# Antibody Fv variants against a Burkholderiales YceI family protein

Target, a YceI family protein from Burkholderiales (possibly one domain of it): MSRSALSLALAATVAATAANAQTVVRDGSEIAFTTRQMGVPVDGRFTQWQAQMRFDPKNPATGSVSFTIDTGSASFGASETDAEVKKPEWFYVVKFPRASFTSTGIQATGPGRYAVAGQLTIKGKAQPLTVPVQLAGDTASGSFAIKRLAFDIGSGDWADTSMVADEVQVRFKLKLAGLPK

Starting Fv, with heavy chain (HC) and light chain (LC) each numbered sequentially: VH: QVQLVQSGAEVKKPGASVKVSCKASGYTSTNYLFHWVRQAPGQGLEWMGTIIVKSGAKNYAQKFQGRVSMTRDTSTSTVYMELSSLRYEDTAVYYCARVEYLYDKSTKTYYLSESDYWGQGTLVTVSS VL: QSVLTQPASVSGSPGQSITISCTGTSSDFGPNAEVSWYQQHPGKAPKLMIYENSKRPSGVSSRFSGSKSGNTASLTISGLQAEDEADYYCFSIMLFPFGVFGGGTKLTVL

All structures and binding outcomes here came from computation, and none was measured.

## 1. HC I52→P

HC I52, in CDR-H2, packed against target M163. The change was predicted to decrease affinity greatly. No reliable pose emerged, but proline may have distorted the loop while removing a hydrophobic contact.

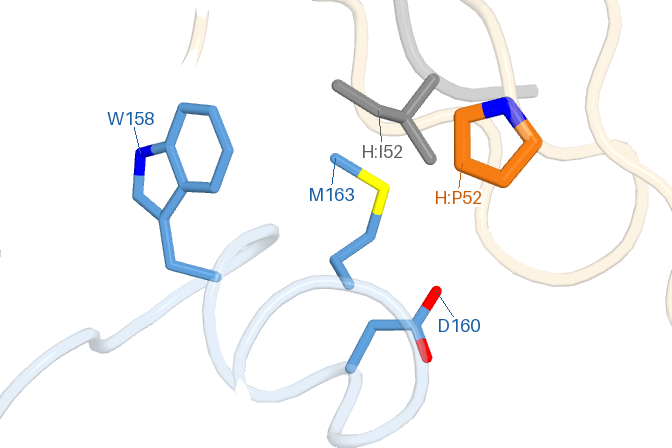
HC I52→P near target W158, D160 and M163, with the old side chain gray, the new one orange and target residues blue. The close-ups each come from a single predicted structure, whose polar contacts are dashed; only those that persist from model to model count as bonds in the text.

## 2. LC F96→M and F98→R

In CDR-L3, LC F96 touched target T81, E84, V85, W90 and V164, and its backbone hydrogen-bonded to Q37. LC F98 lay against target E80, T81 and E84. With both edits applied, predicted binding was sharply reduced. The variant could not be placed confidently, and neither edit could be blamed alone.

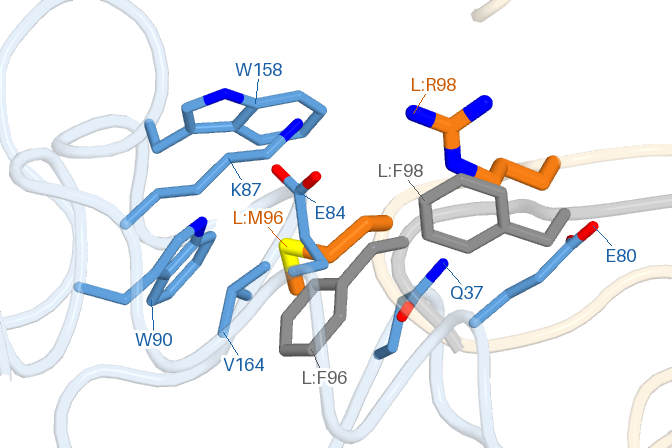
LC F96→M and F98→R with target Q37, E80, E84, K87, W90, W158 and V164.

## 3. HC S55→Y, HC Y111→I and LC S27→F

HC S55 hydrogen-bonded to the target's D157 backbone and touched D160. HC Y111 grazed target M38 and G39, and LC S27 grazed target G77–S79. The edits rendered the Fv a less potent binder in the model. The pose was uncertain, though aromatic rings may have crowded the two serine sites.

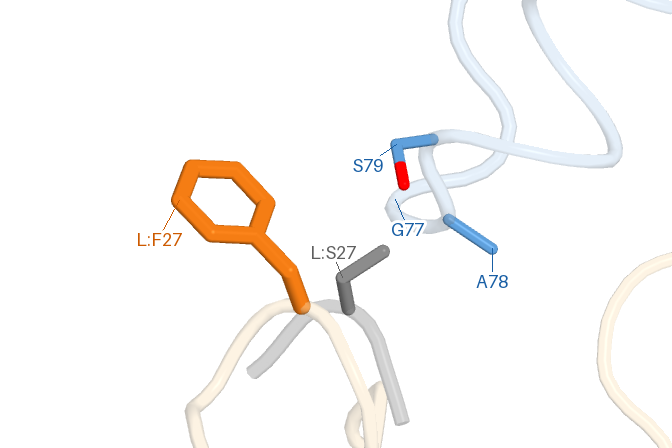
LC S27→F beside target G77, A78 and S79, with the variant laid onto the earlier design's pose.

## 4. HC Y110→E and LC F98→Y

HC Y110, in CDR-H3, made a backbone hydrogen bond with target G39 and touched S162, while LC F98 covered target E80, T81 and E84. The variant's affinity was estimated to be lower than the incumbent's. HC E110 kept the backbone bond, hydrogen-bonded to target S162 and reached M163. LC Y98 hydrogen-bonded to target E84 but lost T81. The new bonds perhaps failed to repay the cost of burying polar groups.

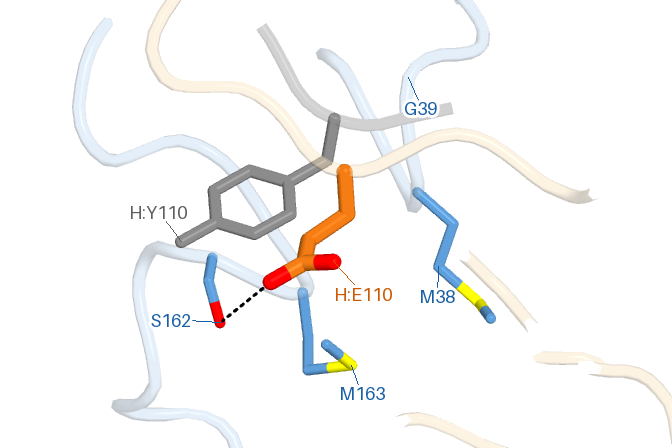
HC Y110→E with target M38, G39, S162 and M163.

## 5. LC S26→D

LC S26, in CDR-L1, only brushed target G77. Predicted binding after the edit was about the same, and the incumbent stayed. Aspartate made equally little contact, probably leaving its charge in solvent.

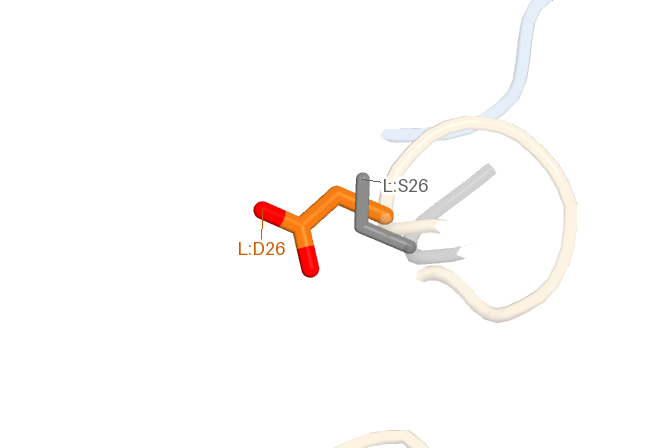
LC S26→D, with no target residue close enough to be drawn.

## 6. LC E34→Y and L95→F

LC E34 rested on target V40, and LC L95 on target Q37, V42, F76 and T81. Modelled binding improved, and this variant became the incumbent. LC Y34 still touched target V40. LC F95 retained target Q37 and V42, traded F76 for M38 and V40, and made a backbone hydrogen bond to T81. Both rings plausibly suited this largely nonpolar patch, but their contributions were not separated.

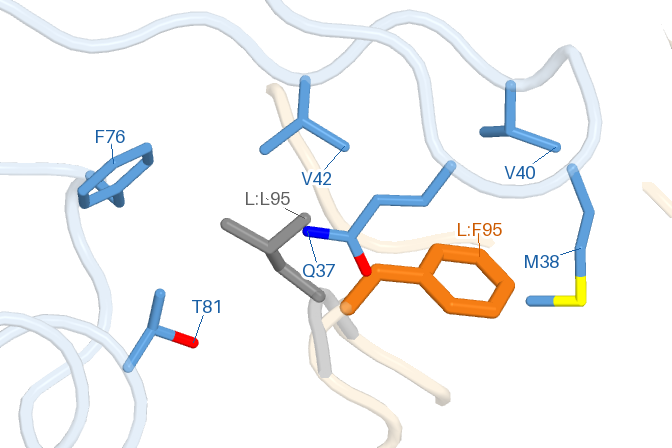
LC L95→F among target Q37, M38, V40, V42, F76 and T81.

## 7. LC M94→F

LC M94, in CDR-L3, made slight contact with target A78 and T81. The change decreased the Fv's predicted affinity. The ring packed against target A78 and E80, and LC F95 picked up target F76, so the added contacts did not explain the loss.

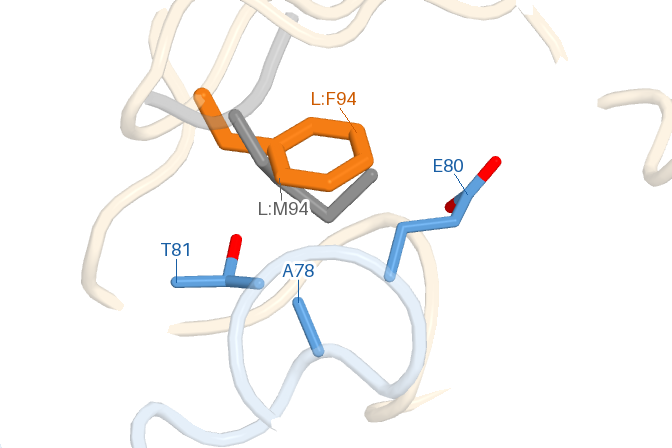
LC M94→F near target A78, E80 and T81.

## 8. LC F96→L

LC F96 now touched target Q37, T81, E84, V85, W90 and W158, with a backbone hydrogen bond to Q37. With leucine in place, binding was predicted to be enhanced, and the edit was carried forward.

LC L96 kept that bond and packed on target E84, W90 and W158. The LC M94 backbone also bonded to target Q37, while HC Y110 lost its bond to target G39. A compact, branched side chain may have seated the loop better beside the tryptophans.

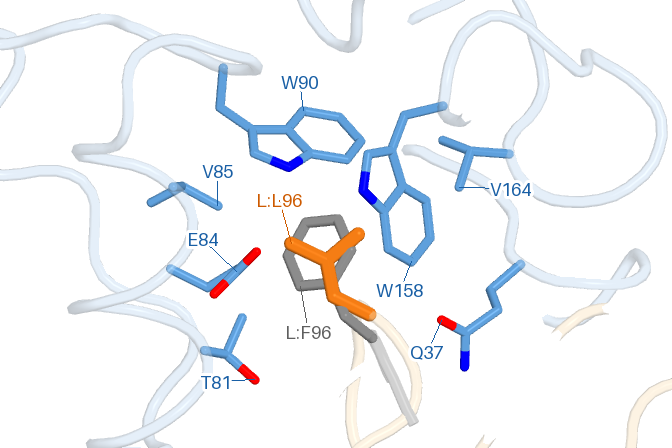
LC F96→L among target Q37, T81, E84, V85, W90, W158 and V164.

## 9. HC K54→F, LC S27→A and LC F98→Y

HC K54 formed a salt bridge with target D160, LC S27 shared a backbone hydrogen bond with target S79, and LC F98 lay on target E80, T81 and E84. The edits left the Fv far less potent at binding, by prediction.

HC F54 touched target D160 but could not pair with its charge. LC A27 lost steady contact, and LC D28 also released target S79. LC Y98 again traded target T81 for a hydrogen bond to E84. These losses may have compounded.

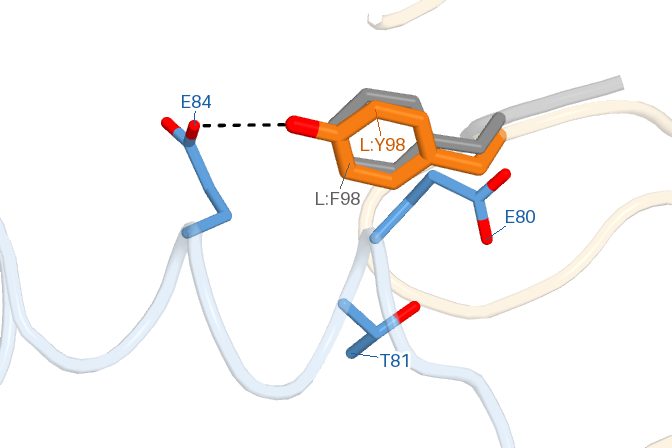
LC F98→Y against target E80, T81 and E84.

## 10. HC T109→Y, LC Y34→Q and LC P97→F

HC T109 had no stable target contact. LC Y34 touched target V40, and LC P97 touched target Q37 and W158. The variant's affinity was estimated to be higher than the incumbent's, which it replaced.

HC Y109 spread across target R36, M38, G39, S162 and A165. LC F97 added target M38 and M163, whereas LC Q34 only skimmed target V40. The HC K54 salt bridge disappeared. Aromatic packing around the target's methionines was a likely benefit, although no edit was tested alone.

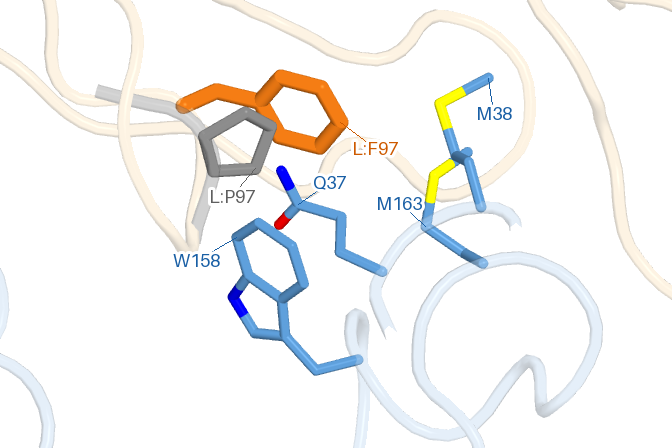
LC P97→F with target Q37, M38, W158 and M163.

## 11. LC S26→T

LC S26 still sat at the rim, grazing target G77. Computed binding after the edit was essentially unchanged, and it was not kept. Threonine brushed target G77 and A78, and LC D28 regained its hydrogen bond to target S79. As with aspartate, the side chain seemed too peripheral to matter.

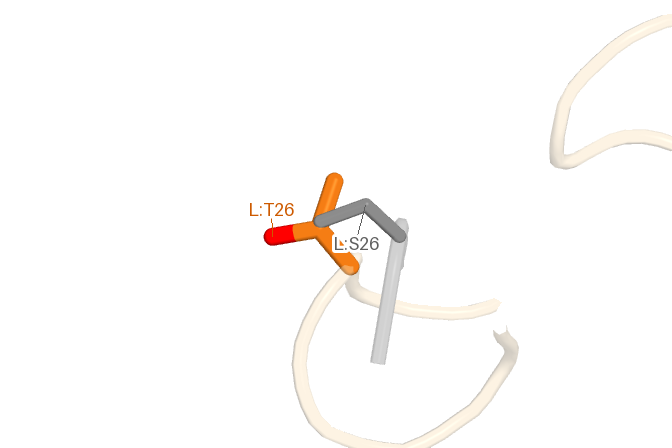
LC S26→T, with no target residue near enough to appear.

## 12. HC Y110→M, HC Y111→L and LC F97→P

HC Y110 now packed on target M38, D160, S162 and M163, hydrogen-bonding to D160 and, backbone to backbone, to S162. HC Y111 grazed target M38, and LC F97 touched target Q37, M38, W158 and M163. Predicted binding suffered heavily.

HC M110 touched target M38 and S162 but exchanged both bonds for a backbone bond to G39. HC L111 stayed marginal, and LC P97 retained only target M163. Removing rings around the methionines probably weakened the center of the interface.

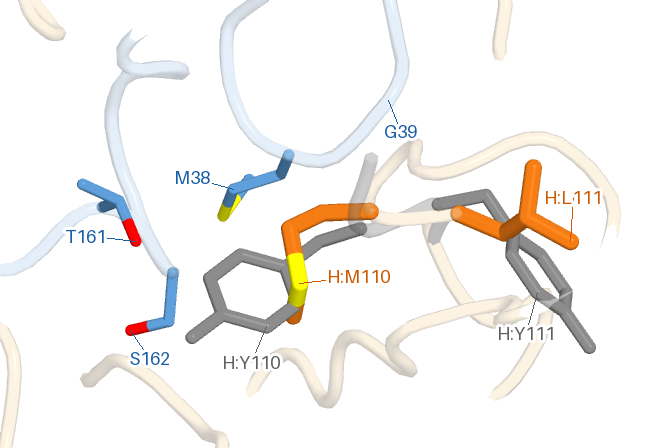
HC Y110→M and Y111→L near target M38, G39, T161 and S162, with the old binder laid onto the new pose.

## 13. HC K105→S, HC S115→L and LC G30→N

Neither CDR-H3 residue touched the target consistently, and LC G30 just reached target G77. The changes did not appreciably alter predicted affinity, so the incumbent remained. Both HC positions stayed out of contact, and LC N30 brushed target P41 and V42. LC N32 shifted toward target P41 and lost its hydrogen bonds to the D43 and F76 backbones, suggesting that these were dispensable.

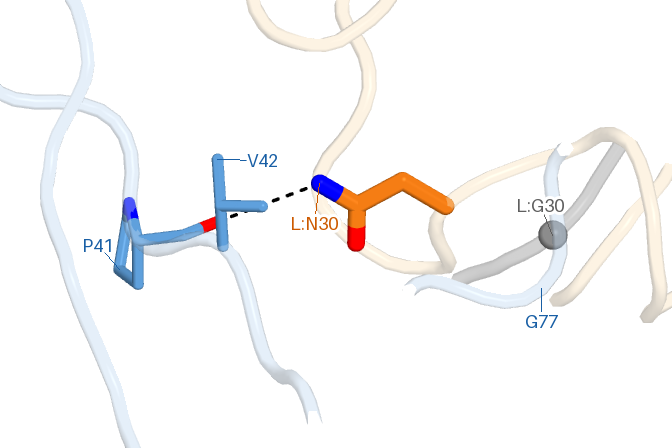
LC G30→N near target P41, V42 and G77.

## 14. LC F98→N

LC F98 lay along the target helix at E80, T81 and E84. With the edit applied, binding was expected to be reduced. Asparagine reached only target E80, and LC N32 lost its bond to target F76. The small amide probably could not replace the ring's broad coverage of the helix.

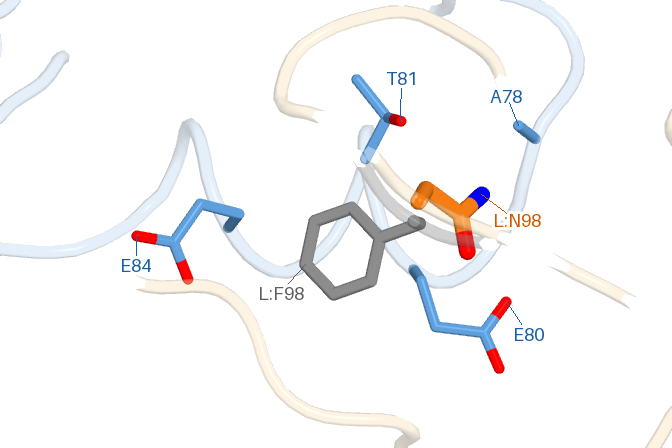
LC F98→N beside target A78, E80, T81 and E84.

## 15. HC N59→G and LC F95→L

HC N59 touched target E84. LC F95 packed among target T35, Q37, V42, F76, T81 and V164, with a backbone hydrogen bond to T81. The pair made the Fv a weaker predicted binder. HC G59 had no steady contact, LC L95 lost target V164, and LC N32 lost both its bonds to the target backbone. Either shortened side chain could have loosened the packing.

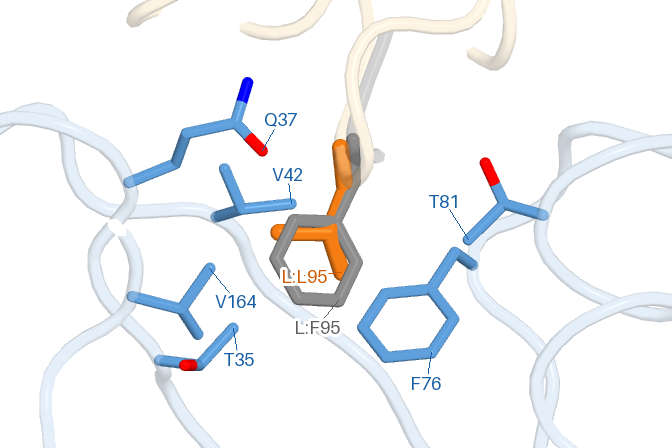
LC F95→L among target T35, Q37, V42, F76, T81 and V164.

## 16. HC Y101→H, LC F95→Y and LC F98→M

HC Y101 touched target M38 and M163, LC F95 filled the site between target V42, F76 and V164, and LC F98 covered target E80, T81 and E84. Estimated affinity fell below the incumbent's.

HC H101 and LC Y95 preserved their predecessors' contacts, but LC M98 lost target E84, and HC Y110 lost its bond to target D160. Thinner helix coverage or more polar rings at nonpolar sites may have been responsible.

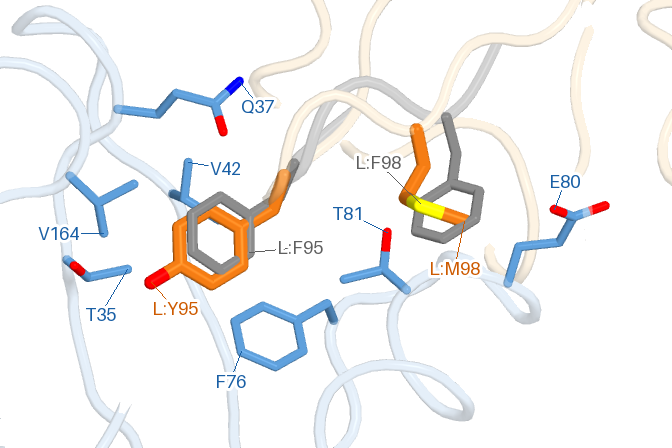
LC F95→Y and F98→M with target T35, Q37, V42, F76, E80, T81 and V164.

## The final design and what the target favors

Variant 10 was the best overall, with a confidently modelled interface and far stronger predicted binding than the start. It carried HC T109→Y and LC E34→Q, L95→F, F96→L and P97→F.

Final sequences: VH: QVQLVQSGAEVKKPGASVKVSCKASGYTSTNYLFHWVRQAPGQGLEWMGTIIVKSGAKNYAQKFQGRVSMTRDTSTSTVYMELSSLRYEDTAVYYCARVEYLYDKSTKYYYLSESDYWGQGTLVTVSS VL: QSVLTQPASVSGSPGQSITISCTGTSSDFGPNAQVSWYQQHPGKAPKLMIYENSKRPSGVSSRFSGSKSGNTASLTISGLQAEDEADYYCFSIMFLFFGVFGGGTKLTVL

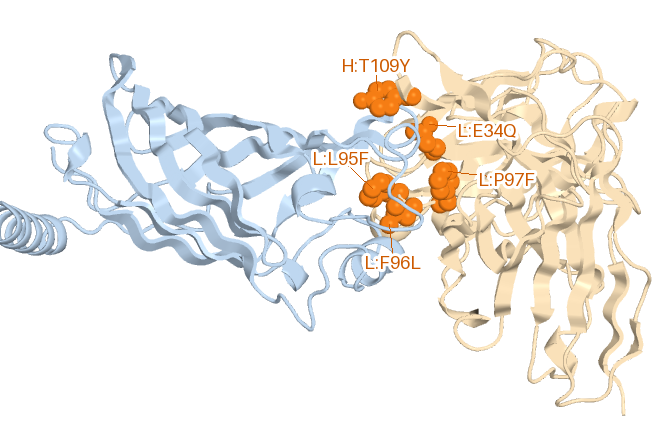
The final complex, with the target pale blue, the binder pale orange and side chains that differ from the start as orange spheres.

The predictions favored a hydrophobic CDR-L3: LC F95 against target V42, F76 and V164, LC L96 beside target W90 and W158, LC F97 on target M38 and M163, and LC F98 along the E80–E84 helix face. Single edits supported leucine over phenylalanine at LC 96 and phenylalanine over asparagine at LC 98. The case for LC F95 and F97 rested on combined edits.

Also on combined evidence, they favored tyrosines at HC 101, 109 and 110 around target M38, S162 and M163, and a small hydrogen-bonding serine at HC 55 beside target D157. LC 26, LC 30, HC 105 and HC 115 appeared tolerant but offered no gain.

The predictions disfavored proline in place of HC I52, phenylalanine in place of LC M94, and every variant that replaced LC F98 or HC Y110. Extra contacts or hydrogen bonds alone did not reliably signal better predicted binding.